# Fitting a nanobody to an SMc04008-like domain

How can one binder satisfy a surface that is oily in some places and charged in others? The target, an SMc04008-like domain-containing protein from Alphaproteobacteria, poses this problem with a largely helical site where methionines and valines share space with acidic and basic side chains. Every structure and binding outcome here is computed, not measured.

Target sequence, possibly a single domain of the protein: MTPEIDDKTAAAAFRRLIKHLQHRTDAQNVDLMGLAGFCRNCLGDWVSEASSGTLDREAARHAVYGMPYAEFKARYQQPATAEQLARMDASVAKNRHREELLDEALDESFPASDPPSMTEPGSKD

Starting nanobody: EVQLVESGGGLVRAGGSLRLSCAASLRTSGILLGGMGWFRQDPGKEREFVAAISWFTGFKSYPDSVKGRFTISKDNARNAVYLQMNNLKPEDTAVYYCAVDGDFDSYDEDFDYWGQGTQVTVSS

Computed backbone of the complex, before any changes:
């Protein structure tokens, strides 16, 4: 059984994570995406979602970057290379493949009982 | 380089509905976009945020002025977004612009690429 991390500990660890990413201005979002399938903008989206929208997209990004996102892009973001983009595409494809397999398993569990759905595929949050 | 084509604008009476479409034509980059959104502008006013969808997470954002009336959606295969606008009001009259956040291109703006705009007019 994996030990549970309580909310206070998780919050402190998350604040440490974003400070680390704020320091690592050399780490491009395209490389984070290529490695792990998420980047600083994904963290911003997750922060905004967890706040139930009280932090909008820009405010959540500002919190993750430690500055307005446009400023971070202007100061630190570099143009992506074809190799970086290819790695990112492959990584993102792994995200969608796992989501498709989960959706198929759920469909097999609920035969012939489909409510109308307005939810986009892959939206799990 | 990204080119954006909006469509679906027009004239509609108050209370009516319109659906805007925006397709991104990507010549060198695939679906590497951080997100797509819609903005609107009346002449002489500041550009106003209307809706955005984060491409990889699917997270949707709206200001209070349209929340519950407008819905953004995406089509990954076509690199396209749609804006369903319901219960339209005269104050929704504006030129609507599609925009793309090219997270991985080196630019100074939150949204790096913009369409030409499509006019939406809501008559009372």
């Amino acid at each position: 059984m994996t030990p549970e991390i309580d909310d206070k500990t998780a919050a402190a660890a998350f604040r440490r994570l974003i400070k680390h990413l704020q320091h690592r201005t050399d780490a491009q979002n395209v490389d984070l995406m290529g490695l792990a399938g998420f980047c600083r903008n994904c963290l911003g989206d997750w922060v905004s979602e967890a706040s139930s929208g009280t932090l909008d997209r820009e405010a959540a990004r500002h919190a993750v970057y430690g500055m307005p996102y446009a400023e971070f892009k202007a100061r630190y973001q570099q143009p992506a290379t074809a190799e970086q983009l290819a790695r990112m595409d492959a990584s993102v494809a792994k995200n969608r493949h796992r989501e498709e397999l989960l959706d198929e398993a759920l469909d097999e569990s609920f035969p012939a009982s489909d409510p109308p759905s307005m939810t986009e595929p892959g939206s799990k949050d | 380089e990204v080119q954006l084509v909006e469509s679906g604008g027009g004239l509609v009476r108050a209370g009516g509905s319109l659906r805007l479409s925006c397709a991104a034509s990507l010549r060198t980059s695939g679906i590497l976009l951080g997100g797509m959104g819609w903005f609107r502008q009346d002449p002489g006013k500041e550009r106003e945020f209307v809706a955005a969808i984060s491409w990889f997470t699917g997270f949707k954002s709206y200001p209070d002025s349209v929340k519950g009336r407008f819905t953004i959606s995406k089509d990954n295969a076509r690199n396209a977004v749609y804006l369903q606008m319901n219960n339209l009001k005269p104050e929704d009259t504006a030129v609507y612009y599609c925009a793309v956040d090219g997270d991985f291109d080196s630019y100074d703006e939150d949204f790096d690429y913009w369409g030409q705009g499509t006019q939406v007019t809501v008559s009372s």

Residues are numbered sequentially along each chain, not by an antibody scheme. Each variant is compared with the baseline, the best design so far.

## 1. G35Q

Binder G35, in CDR1, only grazes target R57. Should we expect G35Q to bind better or worse than the baseline?

Worse; predicted binding drops. The variant has no reliable pose, so its contacts cannot explain the loss. A long, neutral amide may suit this spot poorly. The baseline stays.

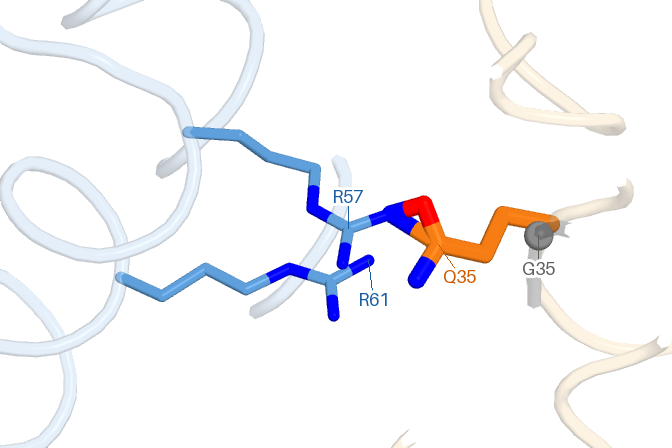
G35Q with target R57 and R61; in the close-ups, the old side chain is gray, the new one orange and target residues blue. Here and below, any dashes link polar atoms that lie close in one sampled model; only those that persist from model to model count as bonds in the text.

## 2. D103L

Binder D103, in CDR3, hydrogen-bonds to target N41 and Y69, packs against Y69, and makes a backbone hydrogen bond to Q77. Does D103L raise predicted binding?

It does, and D103L enters the baseline. The pose shifts, and leucine keeps only the backbone bond to Q77. Lost contacts do not explain a gain, but stripping water from a carboxylate may have cost more than its hydrogen bonds repaid.

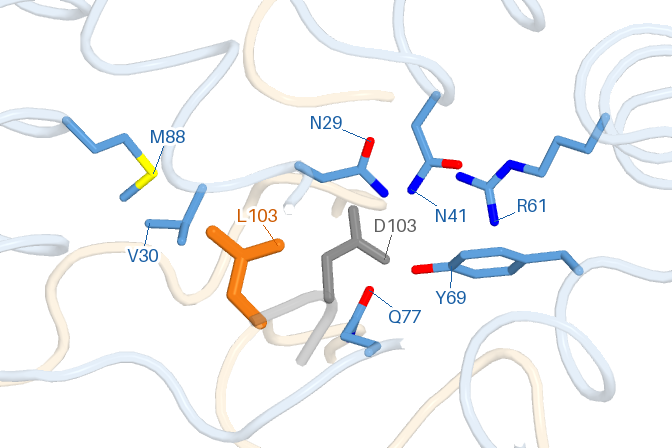
D103L with target residues including N41, Y69 and Q77.

## 3. T28G

Binder T28, in CDR1, has no steady contact with the target. Does T28G gain or lose predicted affinity?

It loses predicted affinity and is dropped. No dependable pose emerges. Glycine frees the backbone, so it may loosen a loop that threonine helps to shape.

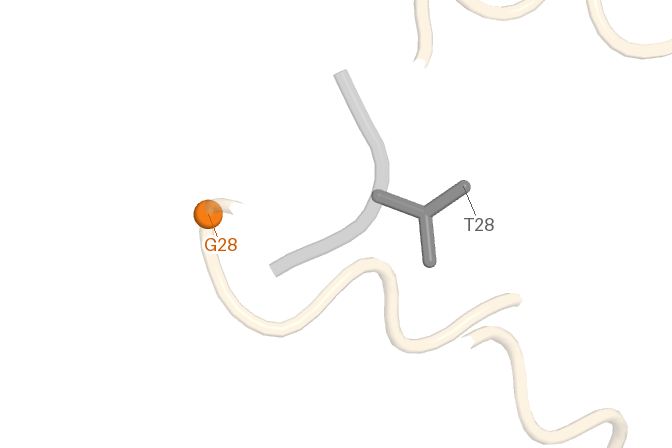
T28G laid onto the earlier design's pose, with no target residue close enough to draw.

## 4. F56I + D108Y

Binder F56, in CDR2, rests against target M33 and V92, while binder D108, in CDR3, brushes A70 and A74. Should F56I + D108Y count as a predicted gain in binding?

No, predicted binding is about the same, and the baseline stays. I56 keeps target M33 and V92 and adds C42, while Y108 only skims A70. Isoleucine seems to preserve the nonpolar packing, although the two edits could have offsetting effects.

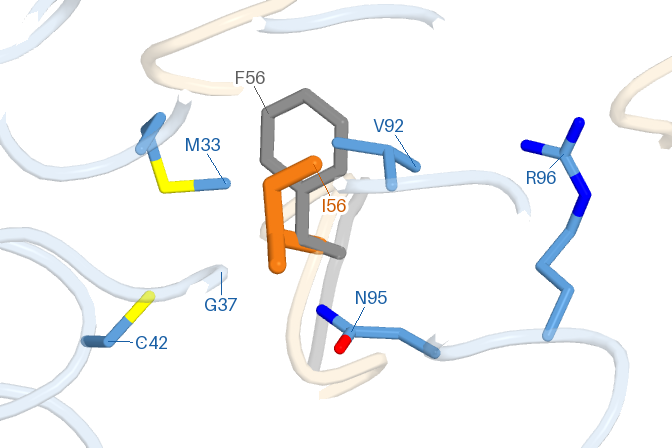
F56I with target residues including M33, C42 and V92.

## 5. S29L + F56L

Binder S29, in CDR1, hydrogen-bonds to target D89, and binder F56 packs against target M33 and V92. If we order S29L + F56L, should we expect better or worse binding?

Worse; modelled binding falls, and neither edit is kept. In a shifted pose, L29 makes only glancing contact with target M88 and D89, and L56 packs against M33 and C42 but leaves V92. Losing the serine hydroxyl or the V92 contact could each be responsible.

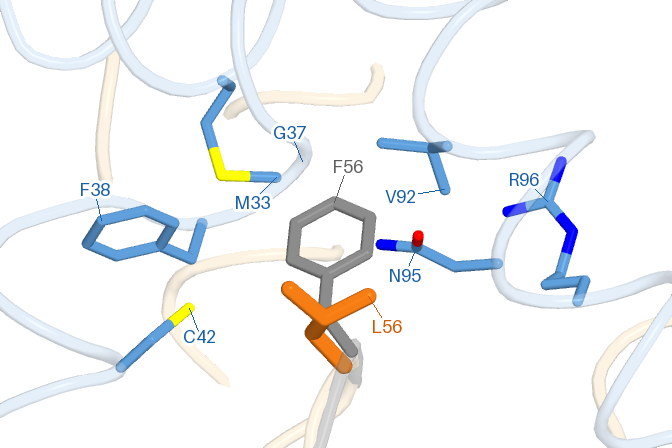
F56L with target residues including M33, C42 and V92.

## 6. F59W + L103I

Binder F59, in CDR2, lies against target D45, S48 and E49, and binder L103 makes its backbone bond to Q77. Is F59W + L103I predicted to raise binding?

It isn't; predicted binding falls, and the baseline stays. The complex cannot be placed with confidence. The larger indole may fit the helix poorly, or isoleucine's branch next to the backbone may strain CDR3, but the pair cannot separate these possibilities.

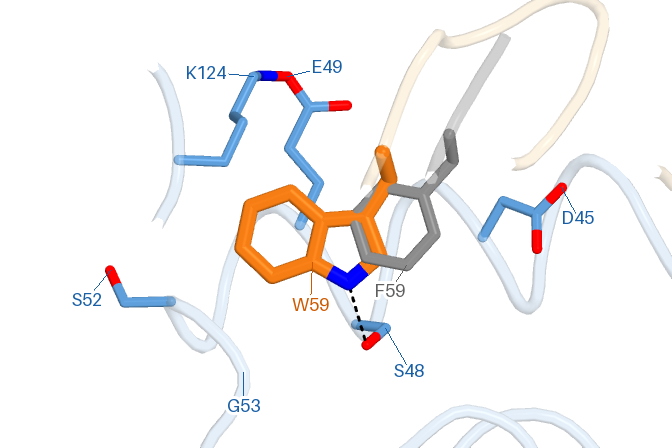
F59W with target residues including D45, S48 and E49.

## 7. G35D + D110V

Binder G35 lightly touches target R57, and binder D110, in CDR3, sits near the like charge of target E58. Does G35D + D110V gain or lose computed affinity?

It gains computed affinity, and both edits join the baseline. The pose shifts. D35 forms salt bridges with target R57 and R61, while V110 packs against Y69 and makes a backbone hydrogen bond to K73. Binder S61 and the backbone of F59 also gain hydrogen bonds to target R57.

Adding an attraction and removing a repulsion could both help, so neither edit takes sole credit. The contrast with G35Q suggests that position 35 has room for a side chain if it is short and acidic.

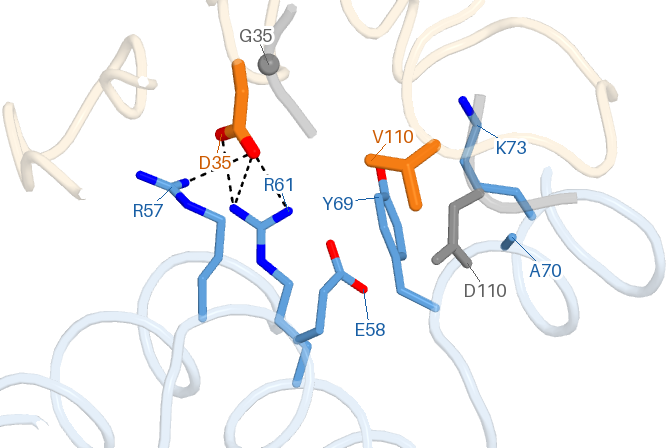
G35D + D110V with target residues including R57, E58, R61, Y69 and K73.

## 8. T57I + V110E

Binder T57, in CDR2, packs against target C42 and D45 and hydrogen-bonds to D45. Binder V110 contacts target Y69 and, through its backbone, K73. Is T57I + V110E a gain-of-binding variant in the model?

No, it is predicted to lose binding and is set aside. I57 packs against target D45, W46 and E49 but has no hydroxyl to offer D45. E110 forms a salt bridge with target R57, yet brings negative charge back beside E58. As the pose shifts, binder W55 takes over target M33 and V92 from F56, and binder S54 loses a hydrogen bond to target R57. The lost bonds and renewed repulsion may outweigh the new bridge.

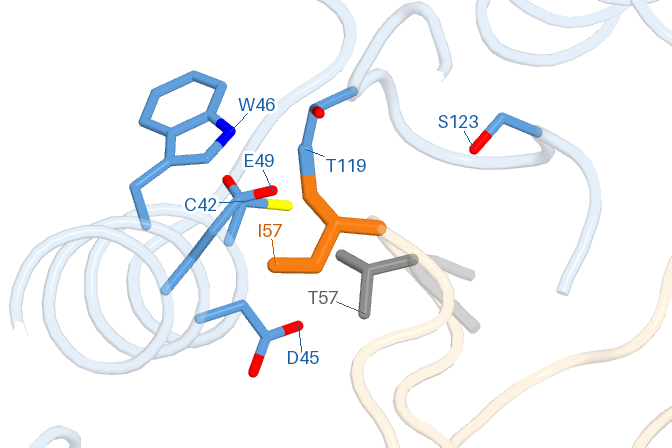
T57I with target residues including C42, D45, W46 and E49.

## 9. D101V + D105P

In the baseline, binder D101 in CDR3 packs against and hydrogen-bonds to target Y69, and forms a salt bridge with K73. Binder D105 grazes target K73 and Q77. Would D101V + D105P be expected to bind better or worse?

Far worse; predicted binding drops sharply, and the baseline stays. No credible pose remains. Valine cannot replace the carboxylate's polar bonds, and proline restricts the loop's backbone, so either edit could do the damage.

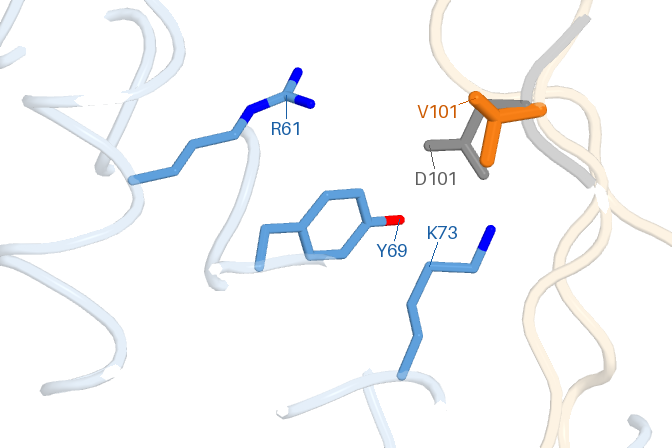
D101V laid onto the earlier design's pose, with target R61, Y69 and K73.

## 10. T57E

Binder T57 nestles against target C42 and D45, hydrogen-bonding to the latter. Does T57E raise modelled binding?

It doesn't; it lowers it, and threonine stays. E57 packs against target C42, D45 and W46 and hydrogen-bonds to W46. The pose shifts, and binder S54 and F59 lose their hydrogen bonds to target R57. Like isoleucine, glutamate gives up the bond to D45, which suggests that a small hydrogen-bond donor suits this position.

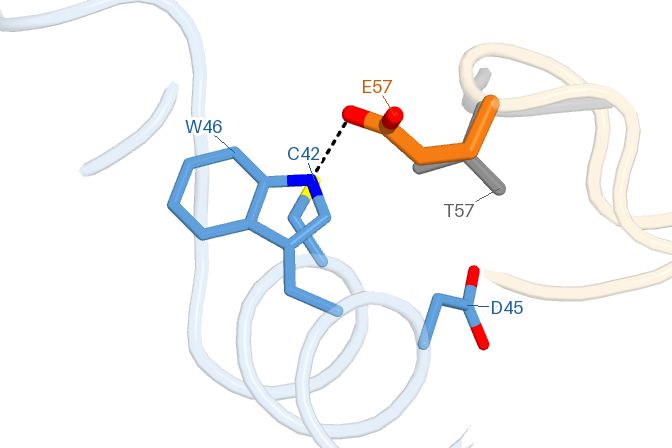
T57E with target C42, D45 and W46.

## 11. A52G

Binder A52, in CDR2, makes slight contact with target R57. Is A52G expected to gain or lose affinity?

It is expected to lose affinity, so alanine stays. G52 still grazes target R57, but binder S61 loses its hydrogen bond to that arginine. The methyl group may help keep this part of the binder in shape.

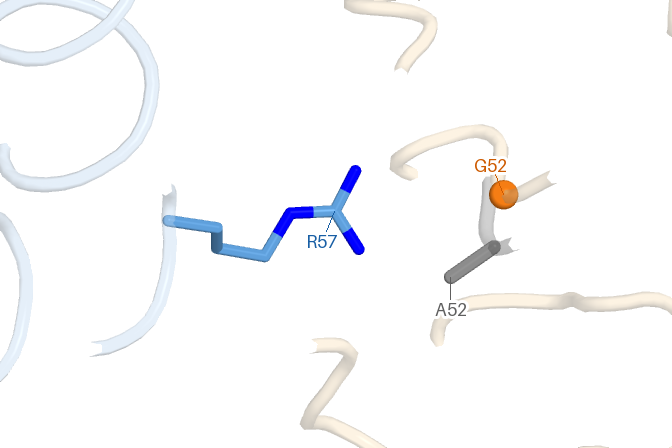
A52G with target R57.

## 12. D112L

Binder D112, in CDR3, forms a salt bridge with target K73. Should D112L be considered a predicted gain?

No, it loses binding in the model and is not kept. L112 finds no lasting contact. In the shifted pose, binder D105 and the backbone of G102 engage target K73, but binder F59 and S61 lose their bonds to target R57, and D101 stops packing against Y69. The aspartate may help hold the wider arrangement together.

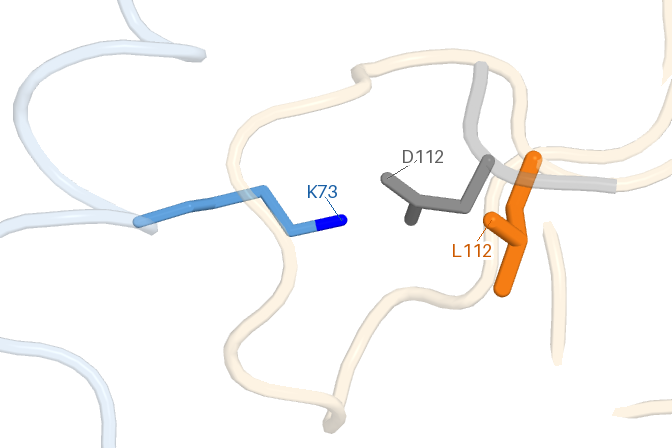
D112L with target K73.

## 13. D101E

Binder D101 meets target Y69 through packing and a hydrogen bond, and K73 through a salt bridge. If we order D101E, should we expect better or worse binding?

Far better; predicted binding improves greatly, and D101E enters the baseline. E101 keeps the same interactions while the pose shifts. Binder D35 and A52 now pack against target R57, and binder W55 against M88. Binder F59 and S61 lose their hydrogen bonds to target R57, and L103 loses its bond to Q77.

These trades do not clearly explain so large a gain. Glutamate's extra methylene may let the carboxylate hold its partners while the rest of the binder settles into a better fit.

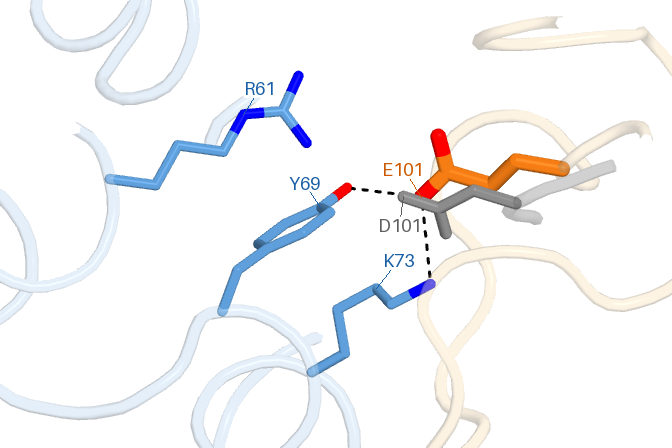
D101E with target R61, Y69 and K73.

## 14. L33I

Binder L33, in CDR1, makes no persistent target contact. Does L33I raise computed binding?

It doesn't; computed binding is essentially flat, and the baseline stays. I33 has no steady contact either, so exchanging these similar side chains probably leaves the interface undisturbed.

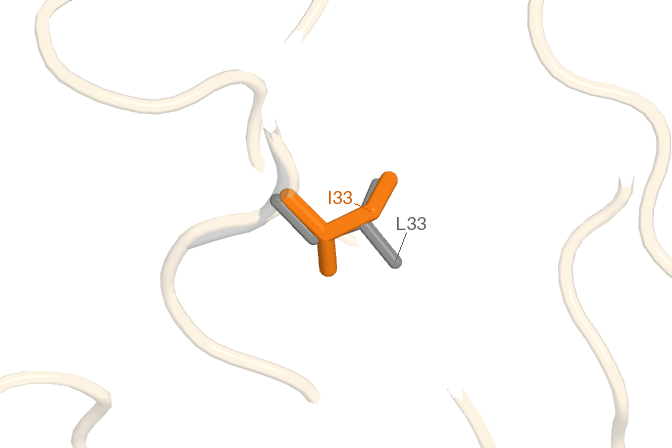
L33I, with no target residue close enough to draw.

## 15. G34R

Binder G34, in CDR1, has no regular partner on the target. Does G34R gain or lose predicted affinity?

It loses a great deal of predicted affinity, and glycine stays. R34 finds no steady partner, and the pose shifts. Binder S29 gains a bond to target D89, and binder L33 packs against M88 and V92. Meanwhile binder L32, A52 and W55 lose their packing against target L85, R57 and M88, respectively. The loop may need glycine's small size or backbone freedom here.

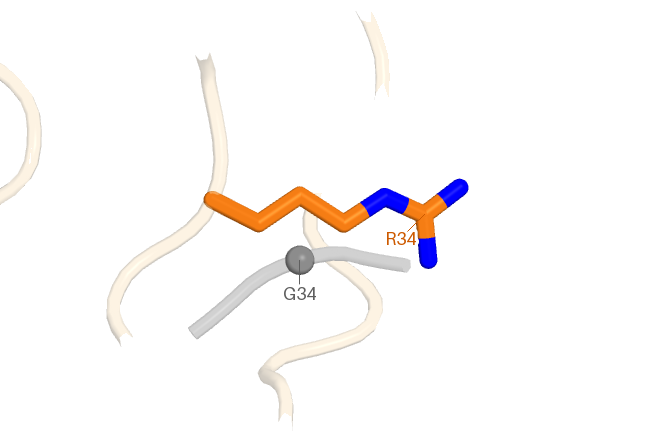
G34R, with no target residue close enough to draw.

## What this target wants

The best design carries G35D + D101E + D103L + D110V. It is predicted to bind far better than the starting nanobody, with moderate confidence in the modelled interface.

Final sequence: EVQLVESGGGLVRAGGSLRLSCAASLRTSGILLGDMGWFRQDPGKEREFVAAISWFTGFKSYPDSVKGRFTISKDNARNAVYLQMNNLKPEDTAVYYCAVEGLFDSYDEVFDYWGQGTQVTVSS

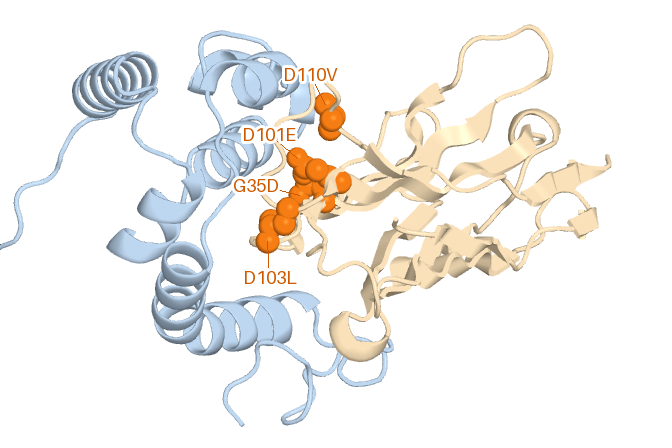
The final complex, with the target pale blue, the binder pale orange and side chains that differ from the start as orange spheres.

The predictions favor acids facing the target's basic residues: binder D35 against R57 and R61, and binder E101 and D105 against K73. Length matters too, since glutamate clearly outperforms aspartate at position 101, where it also binds target Y69. Binder positions 103 and 110 do better in designs with leucine and valine, the latter packing against Y69.

The favored design covers the target's nonpolar residues with large hydrophobic side chains. Binder W55 lies against M33 and M88, F56 against M33, G37, C42 and V92, L32 against L85, and F104 against N29, V30, A80, L85 and M88. At target D45, it uses the small hydroxyl side chains of binder S54 and T57, with F59 packed alongside.

The predictions argue against acid at binder position 110 near target E58, glutamine at 35, and removing the hydroxyl at 57 or the charge at 112. They also favor keeping binder T28, G34 and A52, which touch the target little or only locally but may shape the loops that carry the interface.